Side-chain choices for a minibinder against gecko S100

The binder covers a strip near the N-terminus of Protein S100 from Gekkota: one face of a helix, where glutamates sit beside nonpolar side chains, and the following loop, which mixes hydrophobic and acidic residues. The binder has 77 residues in three helices, the second lying along this strip.

Target sequence: MSETQLEKCCECIINVFHQYSIRVDHFDMLSKGELKKLIEQQLPNFLKNKKDQQTIDRIFEELDKNKDQQLSFDEFINFLTRVLIATHEHIHQKEEQGQGQGQGQGQGHGHSH

Starting binder: GPEAEMRIIRALFEEARELKRLIRAYEASGEGPEVERELVRRFKATRREYLRRLTRVLMRHPEYAPIARYQLEVLSQ

Folding the sequences together gives this model.
Amino acid sequence: MSETQLEKCCECIINVFHQYSIRVDHFDMLSKGELKKLIEQQLPNFLKNKKDQQTIDRIFEELDKNKDQQLSFDEFINFLTRVLIATHEHIHQKEEQGQGQGQGQGQGHGHSH
Amino acid sequence: GPEAEMRIIRALFEEARELKRLIRAYEASGEGPEVERELVRRFKATRREYLRRLTRVLMRHPEYAPIARYQLEVLSQ
Repeated sequence: MSETQLEKCCECIINVFHQYSIRVDHFDMLSKGELKKLIEQQLPNFLKNKKDQQTIDRIFEELDKNKDQQLSFDEFINFLTRVLIATHEHIHQKEEQGQGQGQGQGQGHGHSH
Repeated sequence: GPEAEMRIIRALFEEARELKRLIRAYEASGEGPEVERELVRRFKATRREYLRRLTRVLMRHPEYAPIARYQLEVLSQ
């Protein structure tokens, strides 16, 4: 049976994590530098001009719950969850124009949810 | 089927396991830093291919999860 689209997506996400969690002494964990490379190479448009070190530092510290300077896979998935939710919310931003913001300049034809 | 792929995965597991053992031996002796560096490169490549194939198999054939957990536990030591 061929692999479904969602199975391919899940496989790709896991494979990307393993592409960057490559250190011998921290098996299956991302360092801050590895996360930075992952974002730069795999999500080049996510932060746009906000891929500076300070932004990466804040993201890493927020995700690193046990403060060991490493990200586990589940902490990485929390990051991707935020990316996906933010992207999905951006698609629907124009649908929230029901409140009389009234700026009018080309932003008001979205659909409400 | 998945049996042929699991044989490849096991060969990669055994190679990665042996490479890690050799890396530890060279670290302990302090001899052959160029050899150690090459072993690290090989370990990383072997681990990447192992994880890629294992992920593909487990996505479709979760019945292999106990074998995978054992192999990953060994490699994480």

All structures and binding verdicts here come from computed interfaces, with no experiments behind them. Each mutant is built from and compared with the current lead, initially the starting binder. Replacements are always in the binder.

The first mutant changes threonine 55 to tyrosine and arginine 60 to lysine, both in helix 2. Thr55 rests on target Glu11 and Ile14, and Arg60 on target Met1 and Glu3. It is predicted to bind far more weakly. No reliable pose emerges; tyrosine may be too bulky here, though either replacement could be responsible.

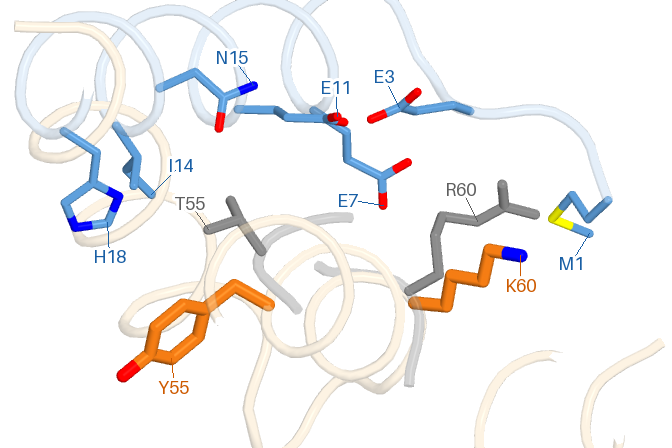
Tyr55 and Lys60 overlaid on the earlier pose near target Glu3, Glu11 and Ile14, with old side chains gray, new ones orange and target residues blue. Only one of the repeated predictions is pictured each time, with dashes for its possible hydrogen bonds; only those that persist from model to model count as bonds in the text.

Next come methionine 59 to histidine and arginine 60 to histidine. Met59 lies against target Glu7 and Cys10, and Arg60 against the target's N-terminus. The calculation strongly disfavors the pair. The binder cannot be placed with confidence, perhaps because rigid polar rings substitute poorly for these flexible chains.

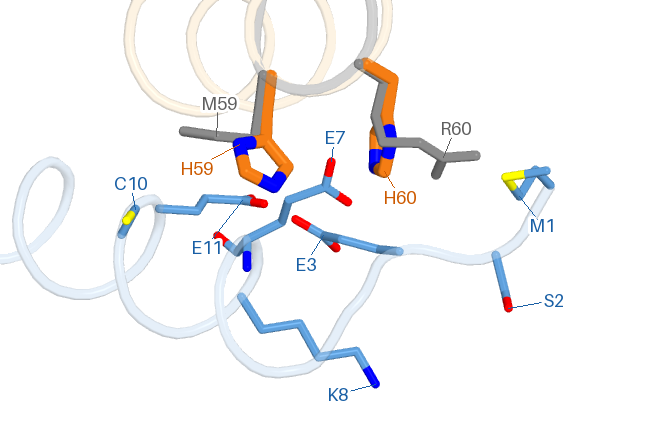
His59 and His60 overlaid on the earlier pose near target Glu3, Glu7 and Cys10.

Phenylalanine 43 to methionine, with methionine 59 to arginine, alters helix 2 where it meets target Val24 and target Glu7 and Cys10, respectively. Expected affinity falls sharply, and the pose becomes uncertain. Losing the ring or putting a charge beside Cys10 could explain this.

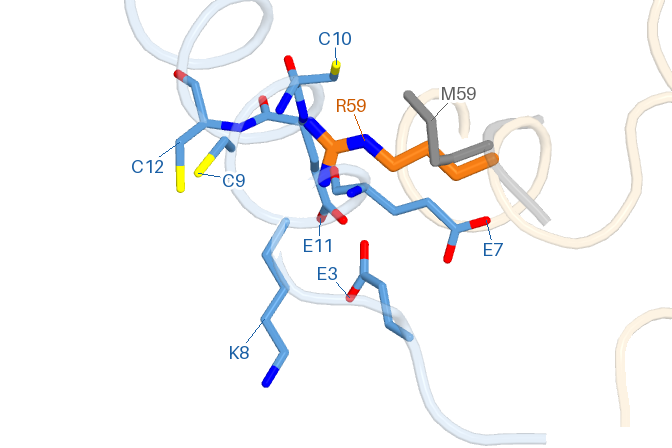
Arg59 overlaid on the earlier pose near target Glu7, Cys10 and Glu11.

Proline 2 to alanine in helix 1 and glycine 32 to aspartate in a loop involve residues with no steady target contact. Predicted binding is about the same. The new residues also stay off the target, and neither is kept.

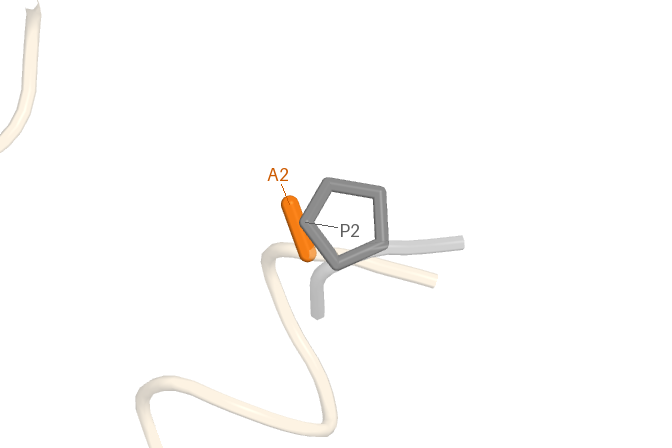
Proline 2 to alanine, with no target residue close enough to draw.

Another mutant combines glutamate 27 to arginine in helix 1 with arginine 48 to tyrosine in helix 2. Glu27 has no steady partner, while Arg48 touches target Gln19. This one is predicted to bind far more tightly and becomes the current lead. Arg27 forms a salt bridge with target Asp25, and Tyr48 lies against target His18 and Gln19. Better charge matching and broader ring packing may both contribute.

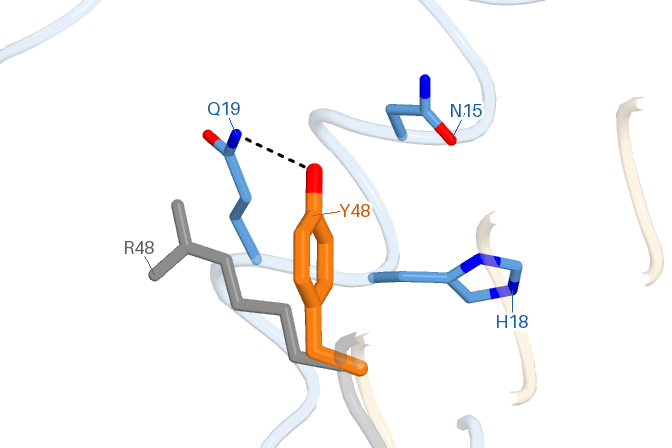
Arginine 48 to tyrosine beside target Asn15, His18 and Gln19.

Lysine 20 to methionine, in helix 1, comes with tyrosine 48 to glutamine. Lys20 touches target Val24 and hydrogen-bonds to its backbone; Tyr48 covers target His18 and Gln19. The pair is expected to reduce affinity. Met20 loses hold of the target, and Gln48 trades ring packing for a hydrogen bond to the His18 backbone. Either loss could matter.

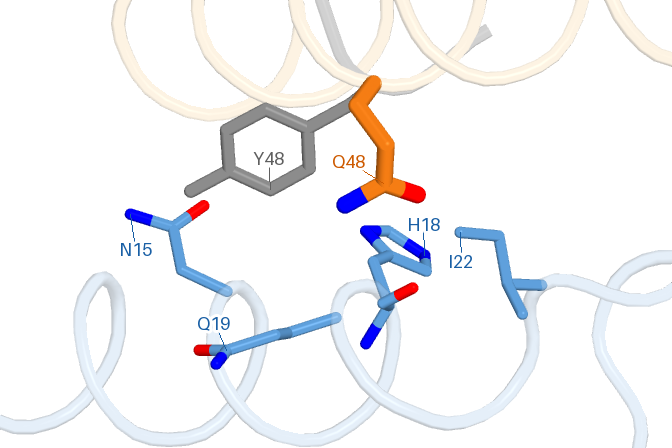
Tyrosine 48 to glutamine beside target His18, Gln19 and Ile22.

In helix 3, leucine 72 to histidine changes a residue resting on target Phe27. The calculation favors it, so it joins the current lead. His72 still meets Phe27, while binder Tyr48 and Leu51 now reach target Ile22. Ring-to-ring contact or a small shift in seating may be the reason.

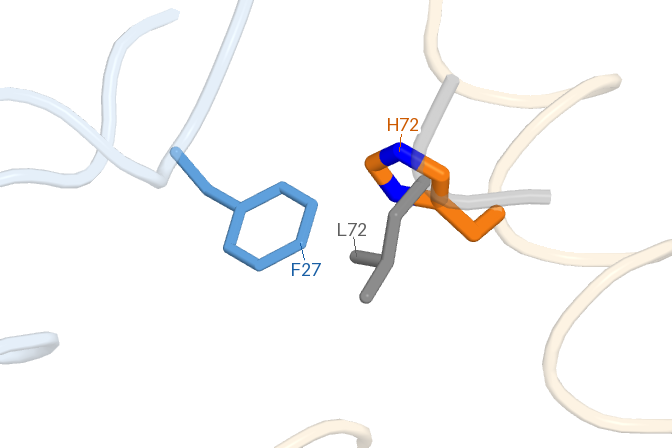
Leucine 72 to histidine beside target Phe27.

Threonine 55 to lysine and methionine 59 to asparagine replace residues that together cover target Glu7, Cys10, Glu11 and Ile14. Modelled binding is much weaker, with no dependable pose. Despite the nearby glutamates, nonpolar packing may matter more here than added positive charge.

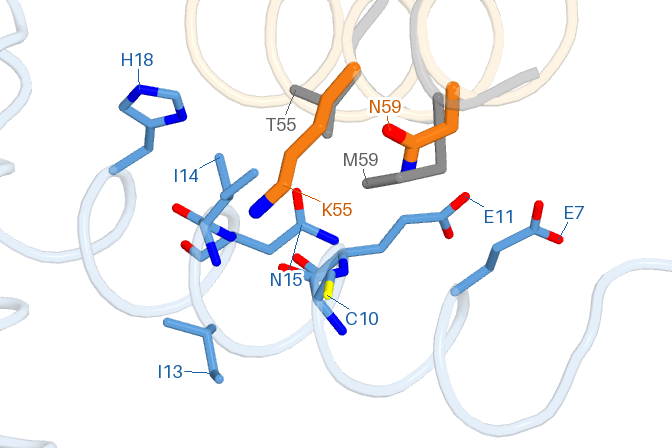
Lys55 and Asn59 overlaid on the earlier pose near target Cys10, Glu11 and Ile14.

Arginine 27 to alanine trims a side chain that only grazes target Val24 in the current lead. Expected affinity hardly moves, and Arg27 stays. Ala27 makes no steady contact, suggesting that the earlier salt bridge is dispensable in this background.

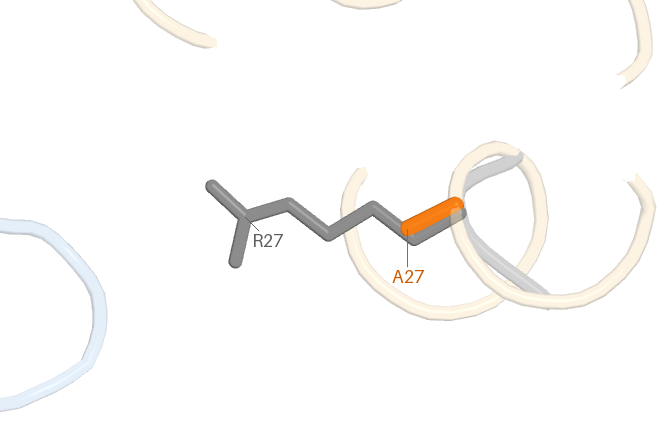
Arginine 27 to alanine, with the old binder overlaid on the new pose and no target residue near enough to draw.

Arginine 52 to asparagine is paired with methionine 59 to arginine. In helix 2, Arg52 touches target Asn15, and Met59 target Glu7 and Cys10. The mutant is heavily disfavored by the calculation. Its contacts cannot be trusted, but Arg59 is again a suspect, though again not changed alone.

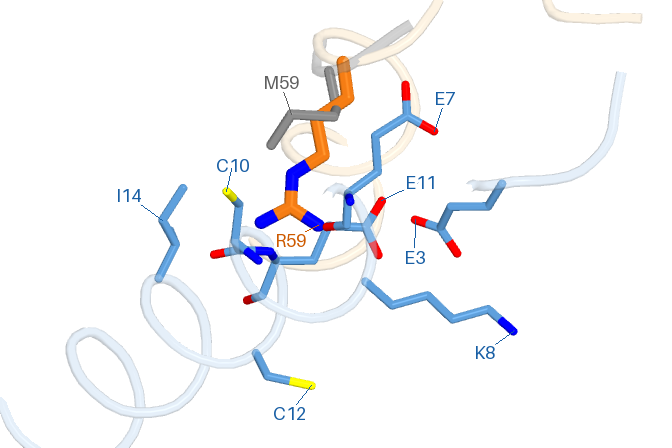
Arg59 overlaid on the earlier pose near target Glu7, Cys10 and Ile14.

Valine 40 to aspartate in helix 2 and histidine 72 to tryptophan affect contacts with target Val24 and Phe27, respectively. The result is predicted to bind more weakly. Trp72 keeps Phe27 and hydrogen-bonds to target Asp28, but Asp40 scarcely reaches Val24. A carboxylate facing that hydrophobic residue is a plausible cost.

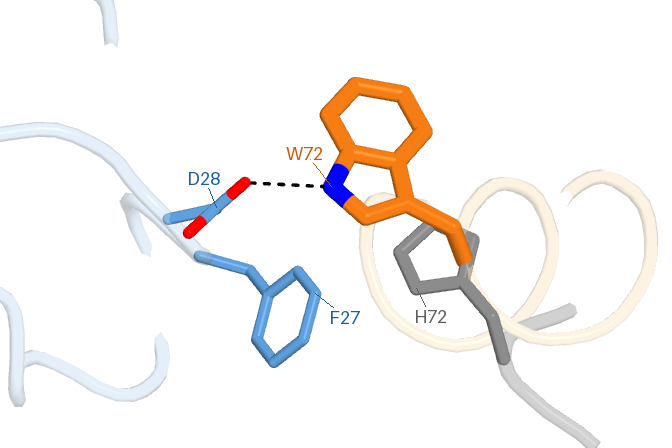
Histidine 72 to tryptophan beside target Phe27 and Asp28.

Threonine 55 to histidine is a single replacement over target Glu11 and Ile14. It is expected to reduce affinity. His55 keeps Ile14 but leaves Glu11 for target His18, which suggests that compact threonine fits this spot better than a larger side chain.

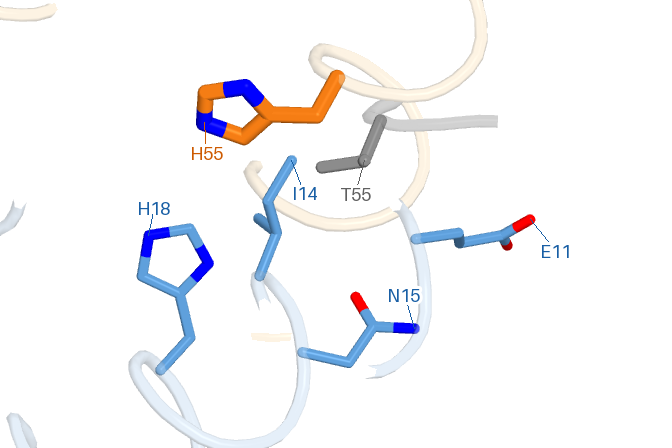
Threonine 55 to histidine among target Glu11, Ile14 and His18.

Phenylalanine 43 to tyrosine and histidine 72 to tyrosine swap the rings on target Val24 and Phe27. The calculation shows no clear preference, so the current lead stands. Both contacts survive, and Tyr72 hydrogen-bonds to target Asp28; related aromatics seem to do the same job.

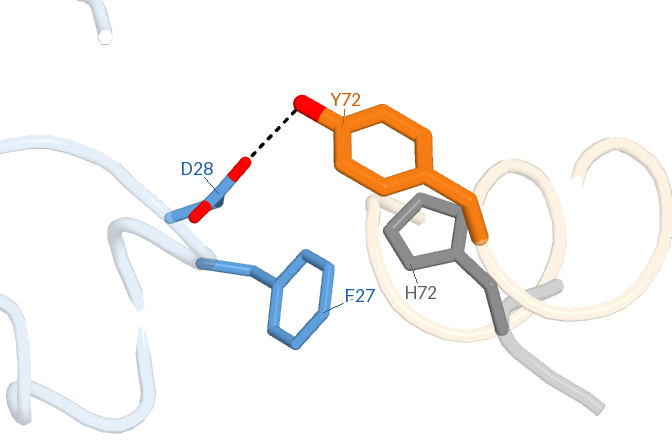
Histidine 72 to tyrosine beside target Phe27 and Asp28.

Arginine 56 to tyrosine replaces helix 2's salt-bridge partner for target Glu11. Predicted binding is essentially unchanged, and Arg56 is retained. Tyr56 only brushes Glu11, but binder Arg60 takes over the salt bridge, which may compensate.

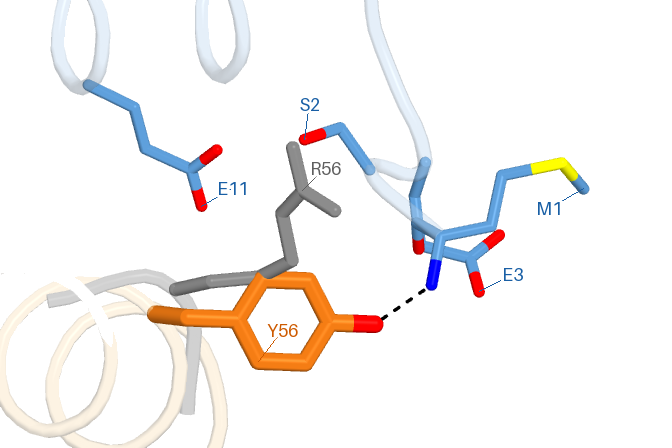
Arginine 56 to tyrosine near target Glu3 and Glu11.

Tyrosine 48 to lysine accompanies methionine 59 to isoleucine. Tyr48 contacts target His18, Gln19 and Ile22, and Met59 target Glu7 and Cys10. Expected affinity stays level, and neither is carried forward. Lys48 has no steady partner, while Ile59 adds target Glu11. A gain may offset a loss, or Tyr48 may matter less than its contacts suggest.

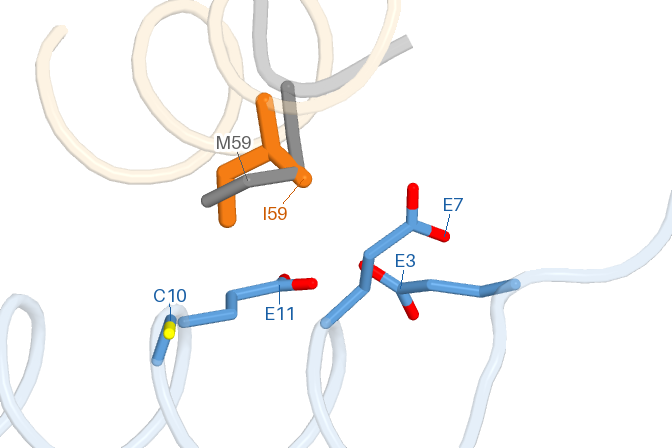
Methionine 59 to isoleucine beside target Glu7, Cys10 and Glu11.

Phenylalanine 43 to arginine comes with leucine 51 to proline. Phe43 sits on target Val24, and Leu51 among target His18, Ile22 and Phe27. Far weaker binding is predicted, without a well-defined complex. Proline probably disrupts helix 2, and arginine may suit Val24 poorly.

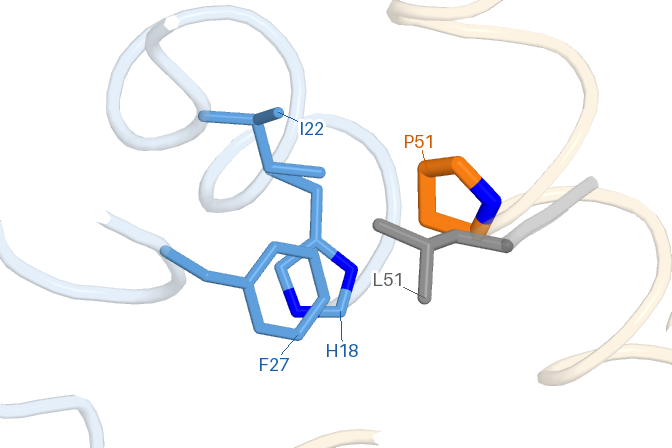
Pro51 overlaid on the earlier pose near target His18, Ile22 and Phe27.

Leucine 51 to glutamine and methionine 59 to leucine change the residue on target His18, Ile22 and Phe27 and the one on target Glu7 and Cys10. The pair is expected to enhance affinity and is kept. Gln51 retains His18 and Phe27 and hydrogen-bonds to target Asp28, as binder His72 now does too. Leu59 covers target Cys10 and Glu11. Added hydrogen bonds alongside continued packing may explain the gain, though neither replacement is isolated.

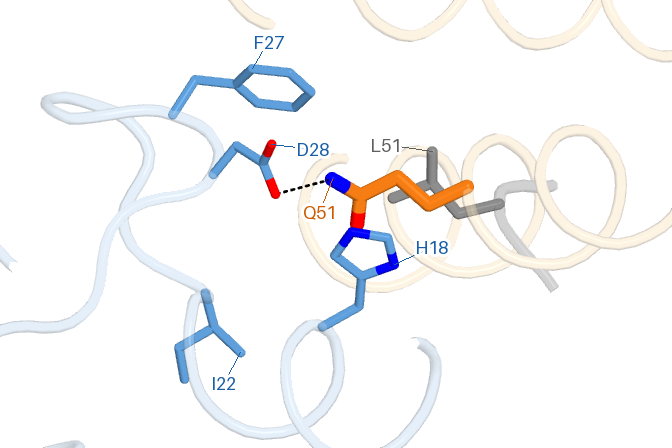
Leucine 51 to glutamine among target His18, Phe27 and Asp28.

That mutant is the best overall. It carries Arg27, Tyr48, Gln51, Leu59 and His72, and is predicted to bind far more tightly than the start.

Final binder: GPEAEMRIIRALFEEARELKRLIRAYRASGEGPEVERELVRRFKATRYEYQRRLTRVLLRHPEYAPIARYQHEVLSQ

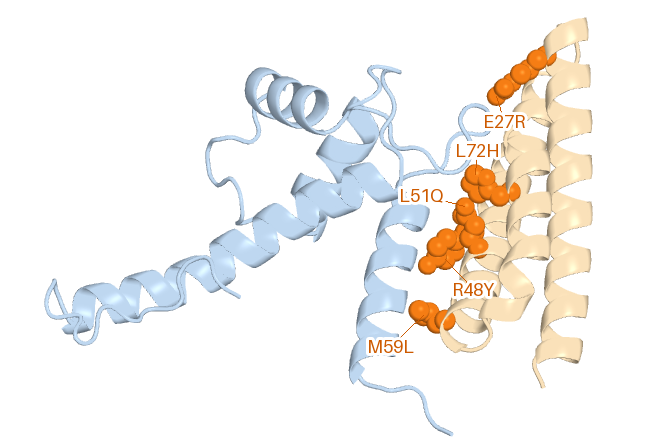
The final complex, target pale blue and binder pale orange, with side chains that differ from the start as orange spheres.

Along the target helix, the predictions favor compact threonine at binder position 55 and a nonpolar chain such as leucine at 59, covering target Cys10, Glu11 and Ile14. Tyrosine at 48 suits target His18 and Gln19, though it may not be essential. Binder Arg27 and Arg56 each appear replaceable.

On the target loop, they favor surrounding Val24 with binder Lys20, Val40 and an aromatic ring at 43, and meeting target Phe27 and Asp28 with side chains that both pack and hydrogen-bond, such as Gln51 and His72. Binder Arg47 repeatedly bonds to the target backbone but is never varied. The predictions argue against larger residues at 55 and, on the evidence of paired replacements only, against polar or charged residues at 59, charges at 40 or 43, and proline within helix 2.